# Redesigning a Nanobody Against a DUF3630 Family Protein

The target was a DUF3630 family protein from the bacterium Dyella, possibly only one domain of it. The binder was a nanobody, numbered sequentially along the chain shown.

Target sequence: MEQFVVRSAVASSDRPTLKFLGDHRAPGFPGVLAILEGRLSGFRTSGSWPAPDDFLWTCSYDGGSFELSDDWGGLFILPLSAAERVLDEVSEALVASGSFERTTEND

Starting nanobody: EVQLVESGGGVVQPGGSLRLSCVASRIISRLLLMAWYRQTPGNQRDWLATINDGGETKYADSVKGRFTVSRDNAKNTVYLQMNSLRPEDTALYYCRDPFTNYWGQGTLVTVSS

Predicted starting complex, target first:
């Protein structure tokens, strides 16, 4: 069972984000995009790689849009629209898959 | 369920060539990106090259000009052509689908005189 955290913008001017914990490139780490493709209605995505070994997926679905950023610094979901709804629905999809659980960071 | 199977590894002399294959079992027609990595003992897996569904490619500086990635969608296969091989290219070579984070089992390449 892999874990993720959701960071709110309430404590700062930063955009709200979802960060996956653990080694997101290890063999056996769940395929986040494949999970979301199967669970979010109207899911579409296109991939790009802005630098060597950095993958950026621009995603949309009926509830909004977001980026999935996969690089050496980590794996993140960054809402592009409807941030609260996107983070809620993506979190629900990840948990419903049985592969992920949401956790909290202590500040 | 997707399986990725690498093949084509072997023993070659410095300056030699090998062609690796990565065969996807069922869904390569949906693959947006496929990437090659290699691993030496005690180290993490190093990225080498990526190819997208349109055939656009990128390479790590360490292999640029020597390695070429290509794909054959009719055979559900991605290739890594390795030329001008050096002893430091000795490693276990893996293919990965970044969309699913599926990895193959790896194929061993040994470059030695």

The site on the target had an aromatic centre, Trp49, Phe55 and Trp57. Beside it lay Leu33, Ala34 and Glu37 on a helix, a loop running from His24 to Gly31, and the acidic residues Asp53 and Asp70.

The starting nanobody met this surface with three loops, CDR1 to CDR3, and some framework residues. From CDR1, the binder's Leu32 and Leu33 packed against the aromatic centre. From CDR2, Thr50, Asn52, Glu56 and Lys58 gathered around Trp49. From CDR3, Arg96 formed a salt bridge with Asp70, Phe99 covered the helix, and the side chain of Asn101 hydrogen-bonded to the backbone of Ala26 and Phe29.

The structures were predicted, and the binding outcomes were computed from them; nothing here was measured. Each trial was compared with the best design so far, which I'll call the template.

## 1. Edits in all three loops

The first trial combined Leu32Phe, Leu33Ser, Glu56Asp and Phe99Thr. What this set did to predicted binding was weaken it severely, so the template stood.

In the template, Leu32 packed on Trp57, Leu33 on Trp49, Phe55 and Trp57, Glu56 on Trp49, and Phe99 on Leu33, Ala34, Glu37 and Trp57 of the target. The variant gave no pose reliable enough to show what replaced those contacts. Losing the aromatic ring at position 99 may have contributed, but four changes came together and none can be blamed alone.

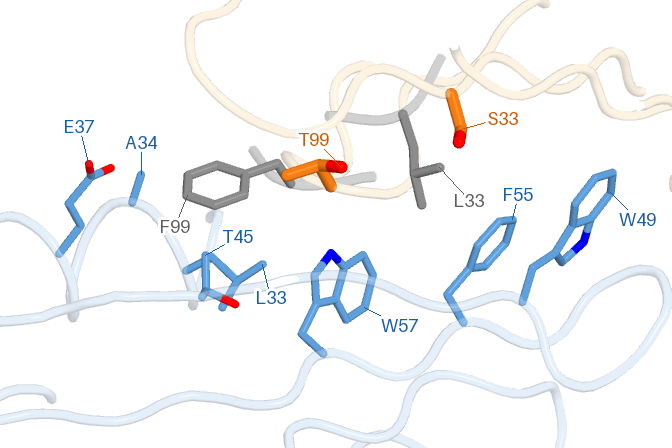
Close-up of Phe99Thr and Leu33Ser, with the old side chains in gray, the new ones in orange, and target residues including Leu33, Trp49, Phe55 and Trp57 in blue. Only one of the repeated predictions is pictured each time, with dashes for its possible hydrogen bonds; the text goes by what most predictions agree on, which may be fewer bonds.

## 2. Position 101 in CDR3

The second trial made one substitution, Asn101Trp. It appeared to impair predicted binding to the target badly, and the template was kept.

Asn101 had used its side chain to hydrogen-bond to the backbone of the target's Ala26 and Phe29. With Trp there, the model was too uncertain for its contacts to be read. Trp is far bulkier than Asn, so a likely inference is that it could not take over the same small, polar role.

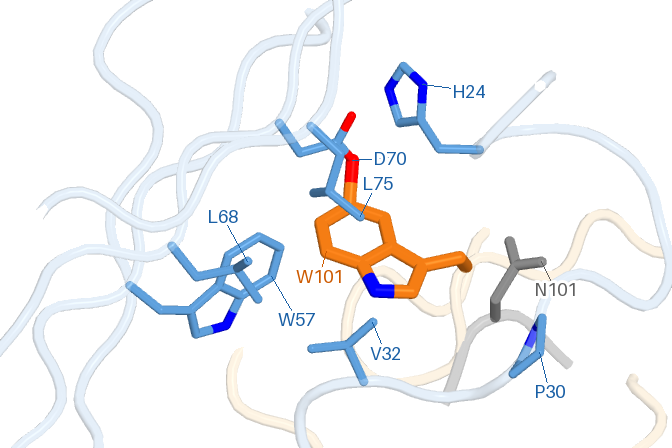
Close-up of Asn101Trp, with target residues including His24, Pro30, Val32, Trp57 and Asp70.

## 3. Positions 33, 99 and 101

Next came Leu33Ala, Phe99Tyr and Asn101Ser together. Introducing them into the binder lowered its predicted affinity for the target by a wide margin, and the template did not change.

The edits touched the Leu33 packing on the aromatic centre, the Phe99 packing on the helix and the Asn101 hydrogen bonds. No dependable pose emerged to show what survived. Ser is polar but shorter than Asn, which may have cost some of the hydrogen bonding. The trial cannot separate that from the other two changes.

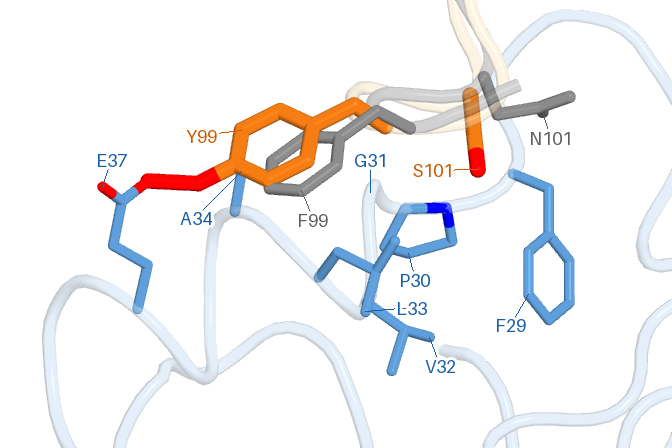
Close-up of Phe99Tyr and Asn101Ser, with target residues including Phe29, Gly31, Leu33, Ala34 and Glu37.

## 4. Positions 57, 99 and 101

This trial joined Thr57Ile in CDR2 to Phe99Ile and Asn101Ala in CDR3. For the triple variant, the predicted strength of binding shrank drastically, leaving the template in place.

Thr57 had made only marginal contact with Trp49. Phe99 and Asn101 were much more engaged, one with the helix and Trp57, the other with the backbone of Ala26 and Phe29. The new contacts could not be assigned with confidence. Ala has no side-chain group that can hydrogen-bond, a probable part of the loss, though the trial does not isolate it.

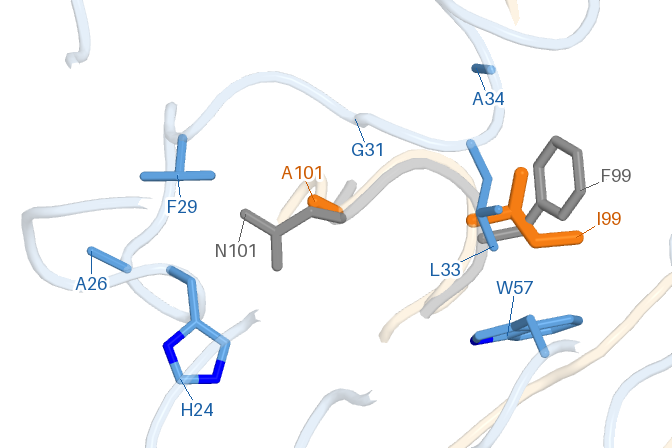
Close-up of Phe99Ile and Asn101Ala, the variant laid onto the earlier design's pose, with target residues including Ala26, Phe29, Leu33 and Trp57.

## 5. Position 99 alone

Here Phe99Ile was tested by itself. The binder bearing it was predicted to stick to the target far worse than the template, which therefore stayed.

Phe99 had packed on the target's Leu33, Ala34, Glu37 and Trp57. The Ile variant produced no trustworthy pose, so the replacement contacts are unknown. Ile is nonpolar too, but it is not aromatic. That suggests greasiness alone was not enough here, and that the flat ring mattered.

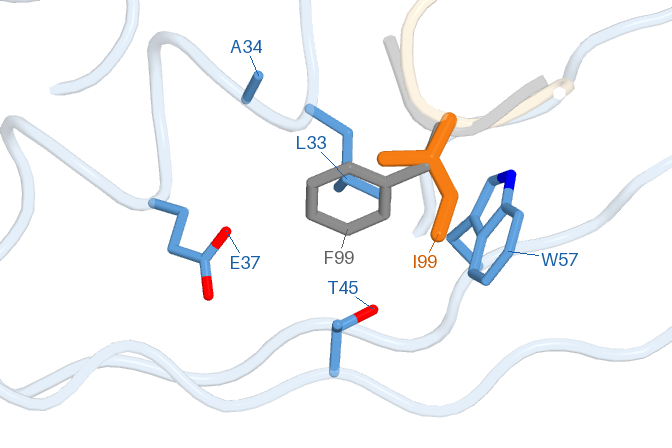
Close-up of Phe99Ile, with target residues Leu33, Ala34, Glu37, Thr45 and Trp57.

## 6. Position 56 in CDR2

The sixth trial was Glu56Asn. The variant's predicted binding to the target paralleled that of the template, and the substitution was not carried forward.

Glu56 had packed on Trp49. Asn56 made no lasting contact with the target, and the binder's Thr50 and Asn52 also lost their packing on Trp49. The contacts alone do not explain why so little changed. One inference is that the charged Glu had been contributing little against an aromatic surface.

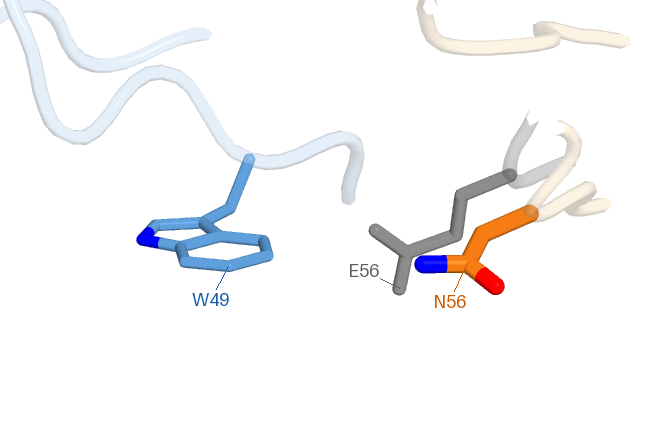
Close-up of Glu56Asn beside the target's Trp49.

## 7. Position 101 again

The next substitution was Asn101Pro. What it did to predicted binding was weaken it greatly, and the template remained as it was.

Once more, the contacts at stake were the side-chain hydrogen bonds from Asn101 to the backbone of Ala26 and Phe29. The model of the Pro variant was too unsure to reveal a substitute. Pro's side chain cannot hydrogen-bond at all, which probably explains at least some of the damage.

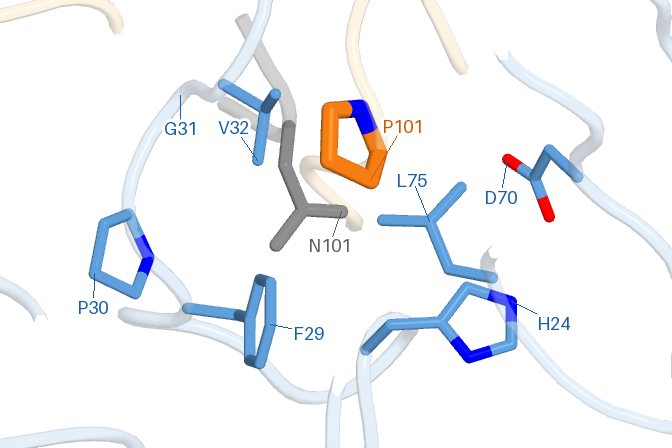
Close-up of Asn101Pro, with target residues including His24, Phe29, Gly31 and Asp70.

## 8. Position 56 again

This trial returned to CDR2 with Glu56Gly. The substitution appeared to have next to no effect on predicted binding to the target, and the template was retained.

Glu56 had packed on Trp49, whereas Gly56, with no side chain to offer, only grazed it. As with Asn, removing the Glu cost little, so the inference is the same: this acidic residue was not an important anchor in the starting design.

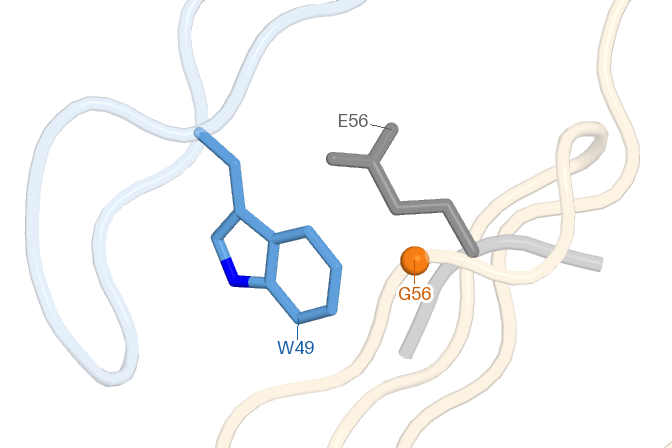
Close-up of Glu56Gly beside the target's Trp49.

## 9. Four edits in CDR1 and CDR2

Trial nine combined Leu33Asp, Thr50Ser, Asp53Ser and Glu56Ile. Introducing the set into the binder raised its predicted affinity for the target, and all four substitutions entered the template.

Asp33 exchanged packing on Trp49 and Trp57 for hydrogen bonds to Ser48 and Trp57, while still packing on Phe55. Ser50 moved from Trp49 to Phe55. Ile56 packed on Trp49 and Pro50, and Ser53, like Asp53, made no steady contact. Elsewhere, Asn52 gained a hydrogen bond to the backbone of Ser48, while Leu32 lost Trp57 and Tyr37 lost its hydrogen bond to Asp53. Nonpolar Ile plausibly suited Trp49 and Pro50 better than Glu, but the gain belonged to the group.

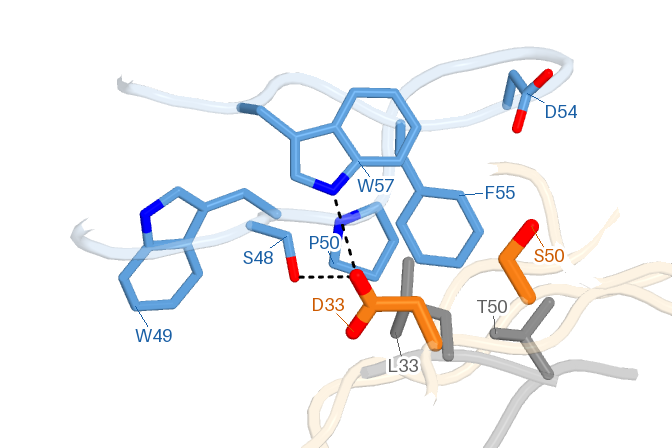
Close-up of Leu33Asp and Thr50Ser, with target residues including Ser48, Trp49, Phe55 and Trp57.

## 10. Positions 33, 56 and 96

On the new template, the trial made Asp33Thr, Ile56Val and Arg96Thr. For this variant, the predicted strength of binding shrank sharply, and the template held.

Asp33 had its hydrogen bonds to Ser48 and Trp57, and Ile56 its packing on Trp49 and Pro50. Arg96 now formed a salt bridge with Asp54 and hydrogen-bonded to the backbone of His24, despite sitting near the like-charged Arg25. The variant's own contacts could not be resolved. Thr carries no charge, so it could not have kept the salt bridge, a likely but unisolated cost.

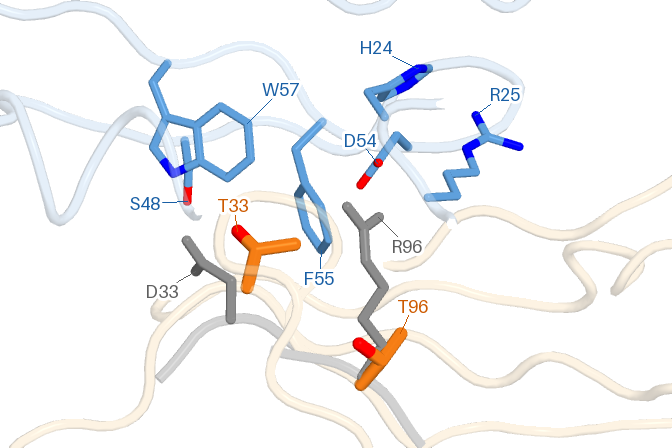
Close-up of Asp33Thr and Arg96Thr, the variant laid onto the earlier design's pose, with target residues including Arg25, Ser48, Asp54 and Trp57.

## 11. Positions 33, 96 and 100

Asp33Phe, Arg96Lys and Thr100Ile came next. The binder bearing all three was predicted to stick to the target far worse than the template, so none was adopted.

Thr100 had only brushed Gly31 and Ala34, so the main contacts at risk were those of Asp33 and Arg96. Again there was no firm pose to examine. Phe has no polar side-chain group to replace Asp33's hydrogen bonds, which may have hurt. Lys does keep the positive charge, but its own effect cannot be separated here.

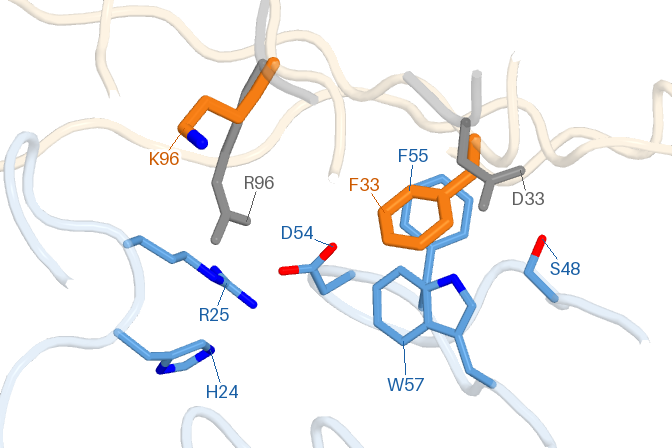
Close-up of Asp33Phe and Arg96Lys, the variant laid onto the earlier design's pose, with target residues including Arg25, Ser48, Asp54 and Trp57.

## 12. His at position 101

This trial made the single substitution Asn101His. The variant's predicted binding to the target fell far below that of the template, which was left unchanged.

Asn101 still held the backbone of Ala26 and Phe29 through its side chain. The His variant did not settle into a pose that could be interpreted. His can hydrogen-bond, but it is larger than Asn and ring-shaped, so polarity by itself was apparently not sufficient.

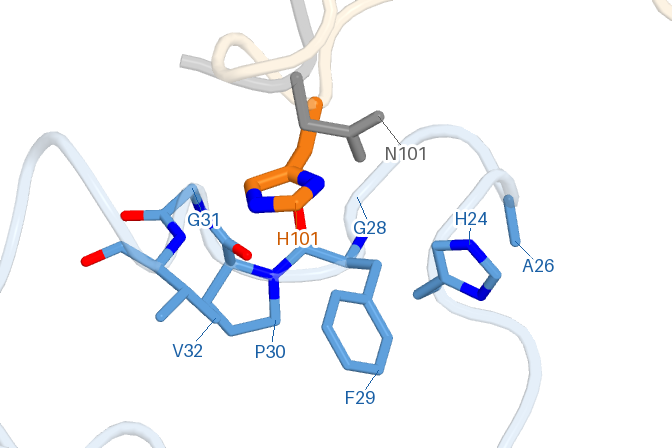
Close-up of Asn101His, the variant laid onto the earlier design's pose, with target residues including Ala26, Phe29, Pro30 and Gly31.

## 13. Position 98 in CDR3

Then came Pro98Phe alone. What it did to predicted binding was weaken it, plainly though not drastically, and Pro98 stayed in the template.

Pro98 had packed on Phe55 and Trp57. Phe98 kept both and added Trp49, and Ser50, Asn52 and Lys58 also gained packing on Trp49. Against that, Asp33 lost its hydrogen bond to Ser48 and its packing on Phe55, and Asn52 lost its hydrogen bond to the backbone of Ser48. The larger ring may have disturbed these neighbours, at a cost greater than its own new contact repaid.

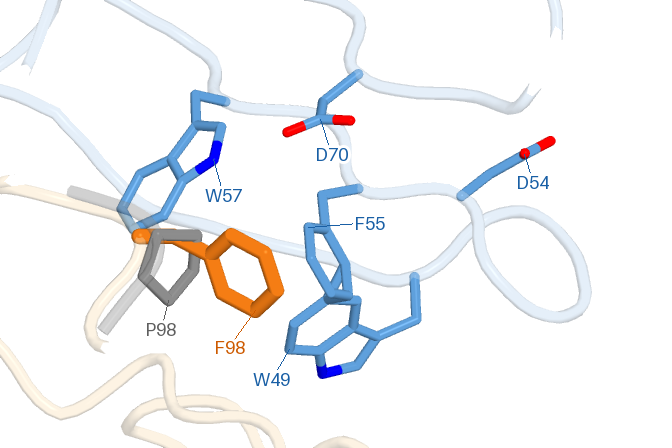
Close-up of Pro98Phe, with target residues Trp49, Asp54, Phe55, Trp57 and Asp70.

## 14. Glu at position 56

The next trial was Ile56Glu, which put the starting residue back. It appeared to impair predicted binding to the target, again by a plain margin, and Ile56 was kept.

Ile56 had packed on Trp49 and Pro50, while Glu56 scarcely met Trp49. Ser50 and Asn52 gained packing on Trp49 and Arg45 on Pro27, but Asp33 lost its hydrogen bond to Ser48, and both Asp33 and Ser50 lost Phe55. A charged side chain is a poor match for nonpolar Trp49 and Pro50, the likeliest reason for the drop.

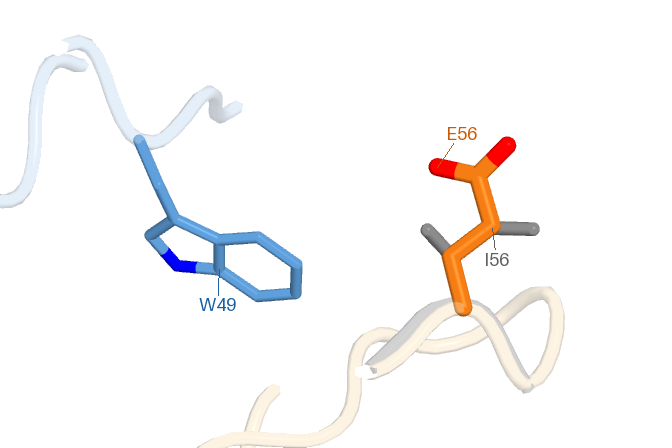
Close-up of Ile56Glu beside the target's Trp49, the old binder laid onto the new pose.

## 15. Positions 30, 98 and 99

This trial combined Arg30Ser, Pro98Phe and Phe99Trp. Introducing them into the binder raised its predicted affinity for the target, and all three joined the template.

Arg30 gave up a salt bridge with Glu37, and Ser30 made no steady contact. Phe98 packed on Phe55, Trp57 and Asp70. Trp99 kept the target's Leu33 and the backbone-to-backbone hydrogen bond with Ala34, and gained packing on Phe43 and Thr45. Asn52 also reached Phe55. The broader aromatic surface of Trp may have helped. Phe98 alone had weakened predicted binding, so its value seemed to depend on its companions.

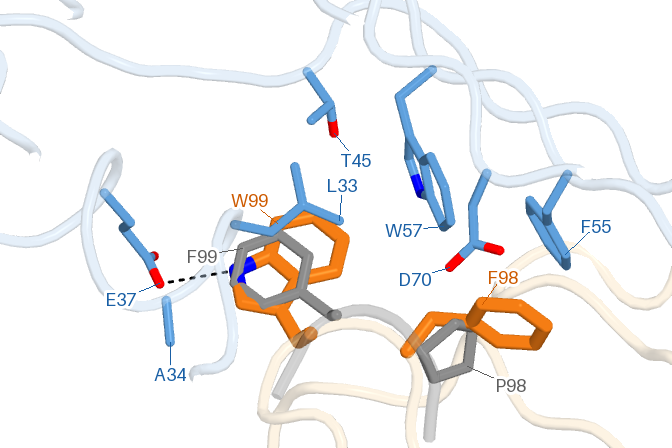
Close-up of Phe99Trp and Pro98Phe, with target residues including Leu33, Phe43's neighbour Thr45, Phe55, Trp57 and Asp70.

## 16. Leu at position 33

Asp33Leu was then tried alone. For this variant, the predicted strength of binding shrank heavily, and Asp33 remained in the template.

Asp33 had packed on Phe55 and Trp57 and hydrogen-bonded to Trp57. This time the contacts could be read: Leu33 packed on Trp49 and Trp57, and Lys58 gained Trp49. Asn52, however, lost its hydrogen bond to the backbone of Ser48 and its packing on Pro50 and Phe55. Leu cannot hydrogen-bond through its side chain, which probably accounts for part of the loss.

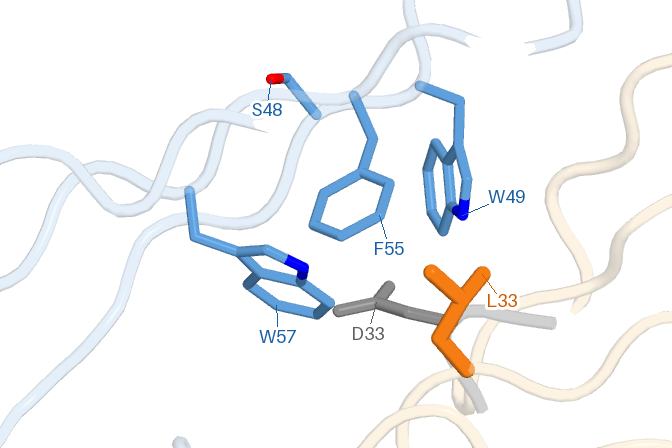
Close-up of Asp33Leu, with target residues Ser48, Trp49, Phe55 and Trp57.

## 17. Position 58 in CDR2

Next was the single substitution Lys58Met. The binder bearing it was predicted to stick to the target better than the template, and Met58 was carried forward.

Lys58 had packed on Pro50 and Ala51. Met58 kept both and added Pro52. Met is uncharged and nonpolar, so it plausibly suited this greasy strip better than Lys. Because nothing else changed, the predicted gain can be credited to this substitution.

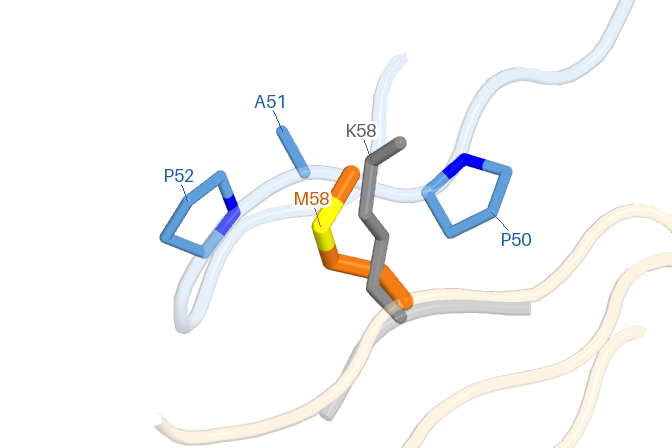
Close-up of Lys58Met, with target residues Pro50, Ala51 and Pro52.

## 18. Four edits in CDR1 and CDR3

Trial eighteen combined Leu31Ala, Asp33His, Arg96Lys and Asn101Gln. The variant's predicted binding to the target fell far short of the template's, and nothing was adopted.

Leu31 had made no steady contact. Asp33 engaged Phe55 and Trp57, Arg96 formed its salt bridge with Asp70, and Asn101 held the backbone of Ala26 and Phe29. No convincing pose showed what followed. Gln has the same amide group as Asn on a longer side chain, so length may have mattered, though four edits were in play.

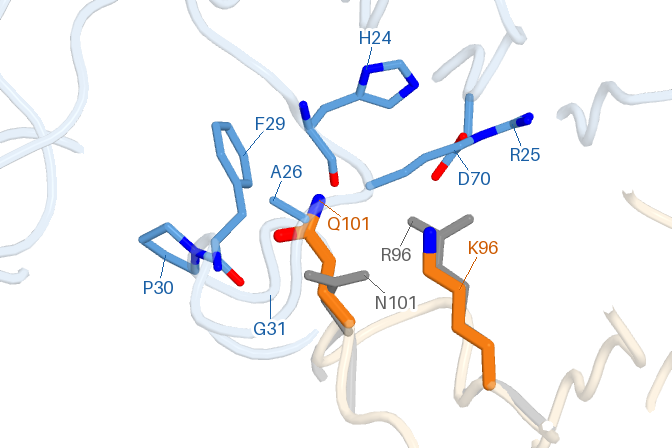
Close-up of Asn101Gln and Arg96Lys, the variant laid onto the earlier design's pose, with target residues including Arg25, Ala26, Phe29 and Asp70.

## The design left standing

The best design overall was the one completed by Lys58Met. Its binding was predicted to be far stronger than that of the starting nanobody, and its modelled interface was confident.

Final nanobody: EVQLVESGGGVVQPGGSLRLSCVASRIISSLLDMAWYRQTPGNQRDWLASINSGGITMYADSVKGRFTVSRDNAKNTVYLQMNSLRPEDTALYYCRDFWTNYWGQGTLVTVSS

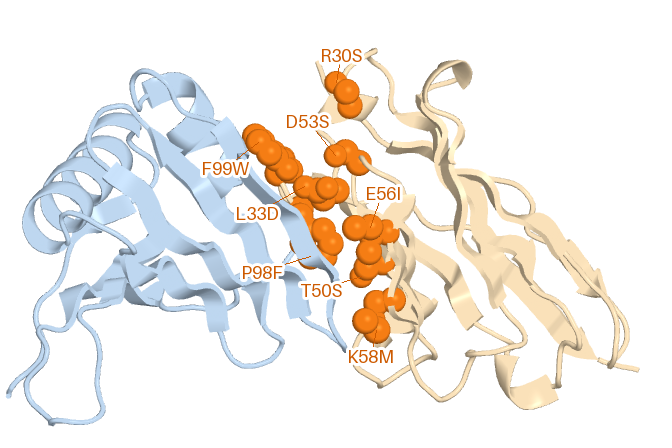
The whole final complex, with the target in pale blue, the binder in pale orange, and the side chains that differ from the start as orange spheres.

## What this target wants from a binder

The predictions favor keeping Asn at position 101, where its side chain reaches the backbone of Ala26 and Phe29. Trp, Pro and His each failed there alone, while Ser, Ala and Gln failed in groups.

At 99 they favor a large aromatic. Ile was poor by itself, Thr and Tyr were poor in combinations, and Trp came in with a successful group. Phe98 looks useful only alongside suitable partners, since it did harm alone.

At 33, Asp is favored in the improved designs. Replacing it with Leu alone was costly, and Thr, Phe and His fell in mixed sets. In CDR2, the strip from Trp49 to Pro52 favors nonpolar side chains: Ile over Glu at 56, and Met over Lys at 58. Asn52 is worth preserving for its contacts with Ser48, although it was never itself changed.

Arg96 is best kept, with some doubt. It pairs with an acidic residue of the target, and Thr and Lys appeared only in failed groups. Ser50, Ser53 and Ser30 also arrived in groups, so their separate worth is unknown.

What to avoid, then, is disturbing Asn101, giving up the aromatic ring at 99, or setting a charge against the nonpolar strip.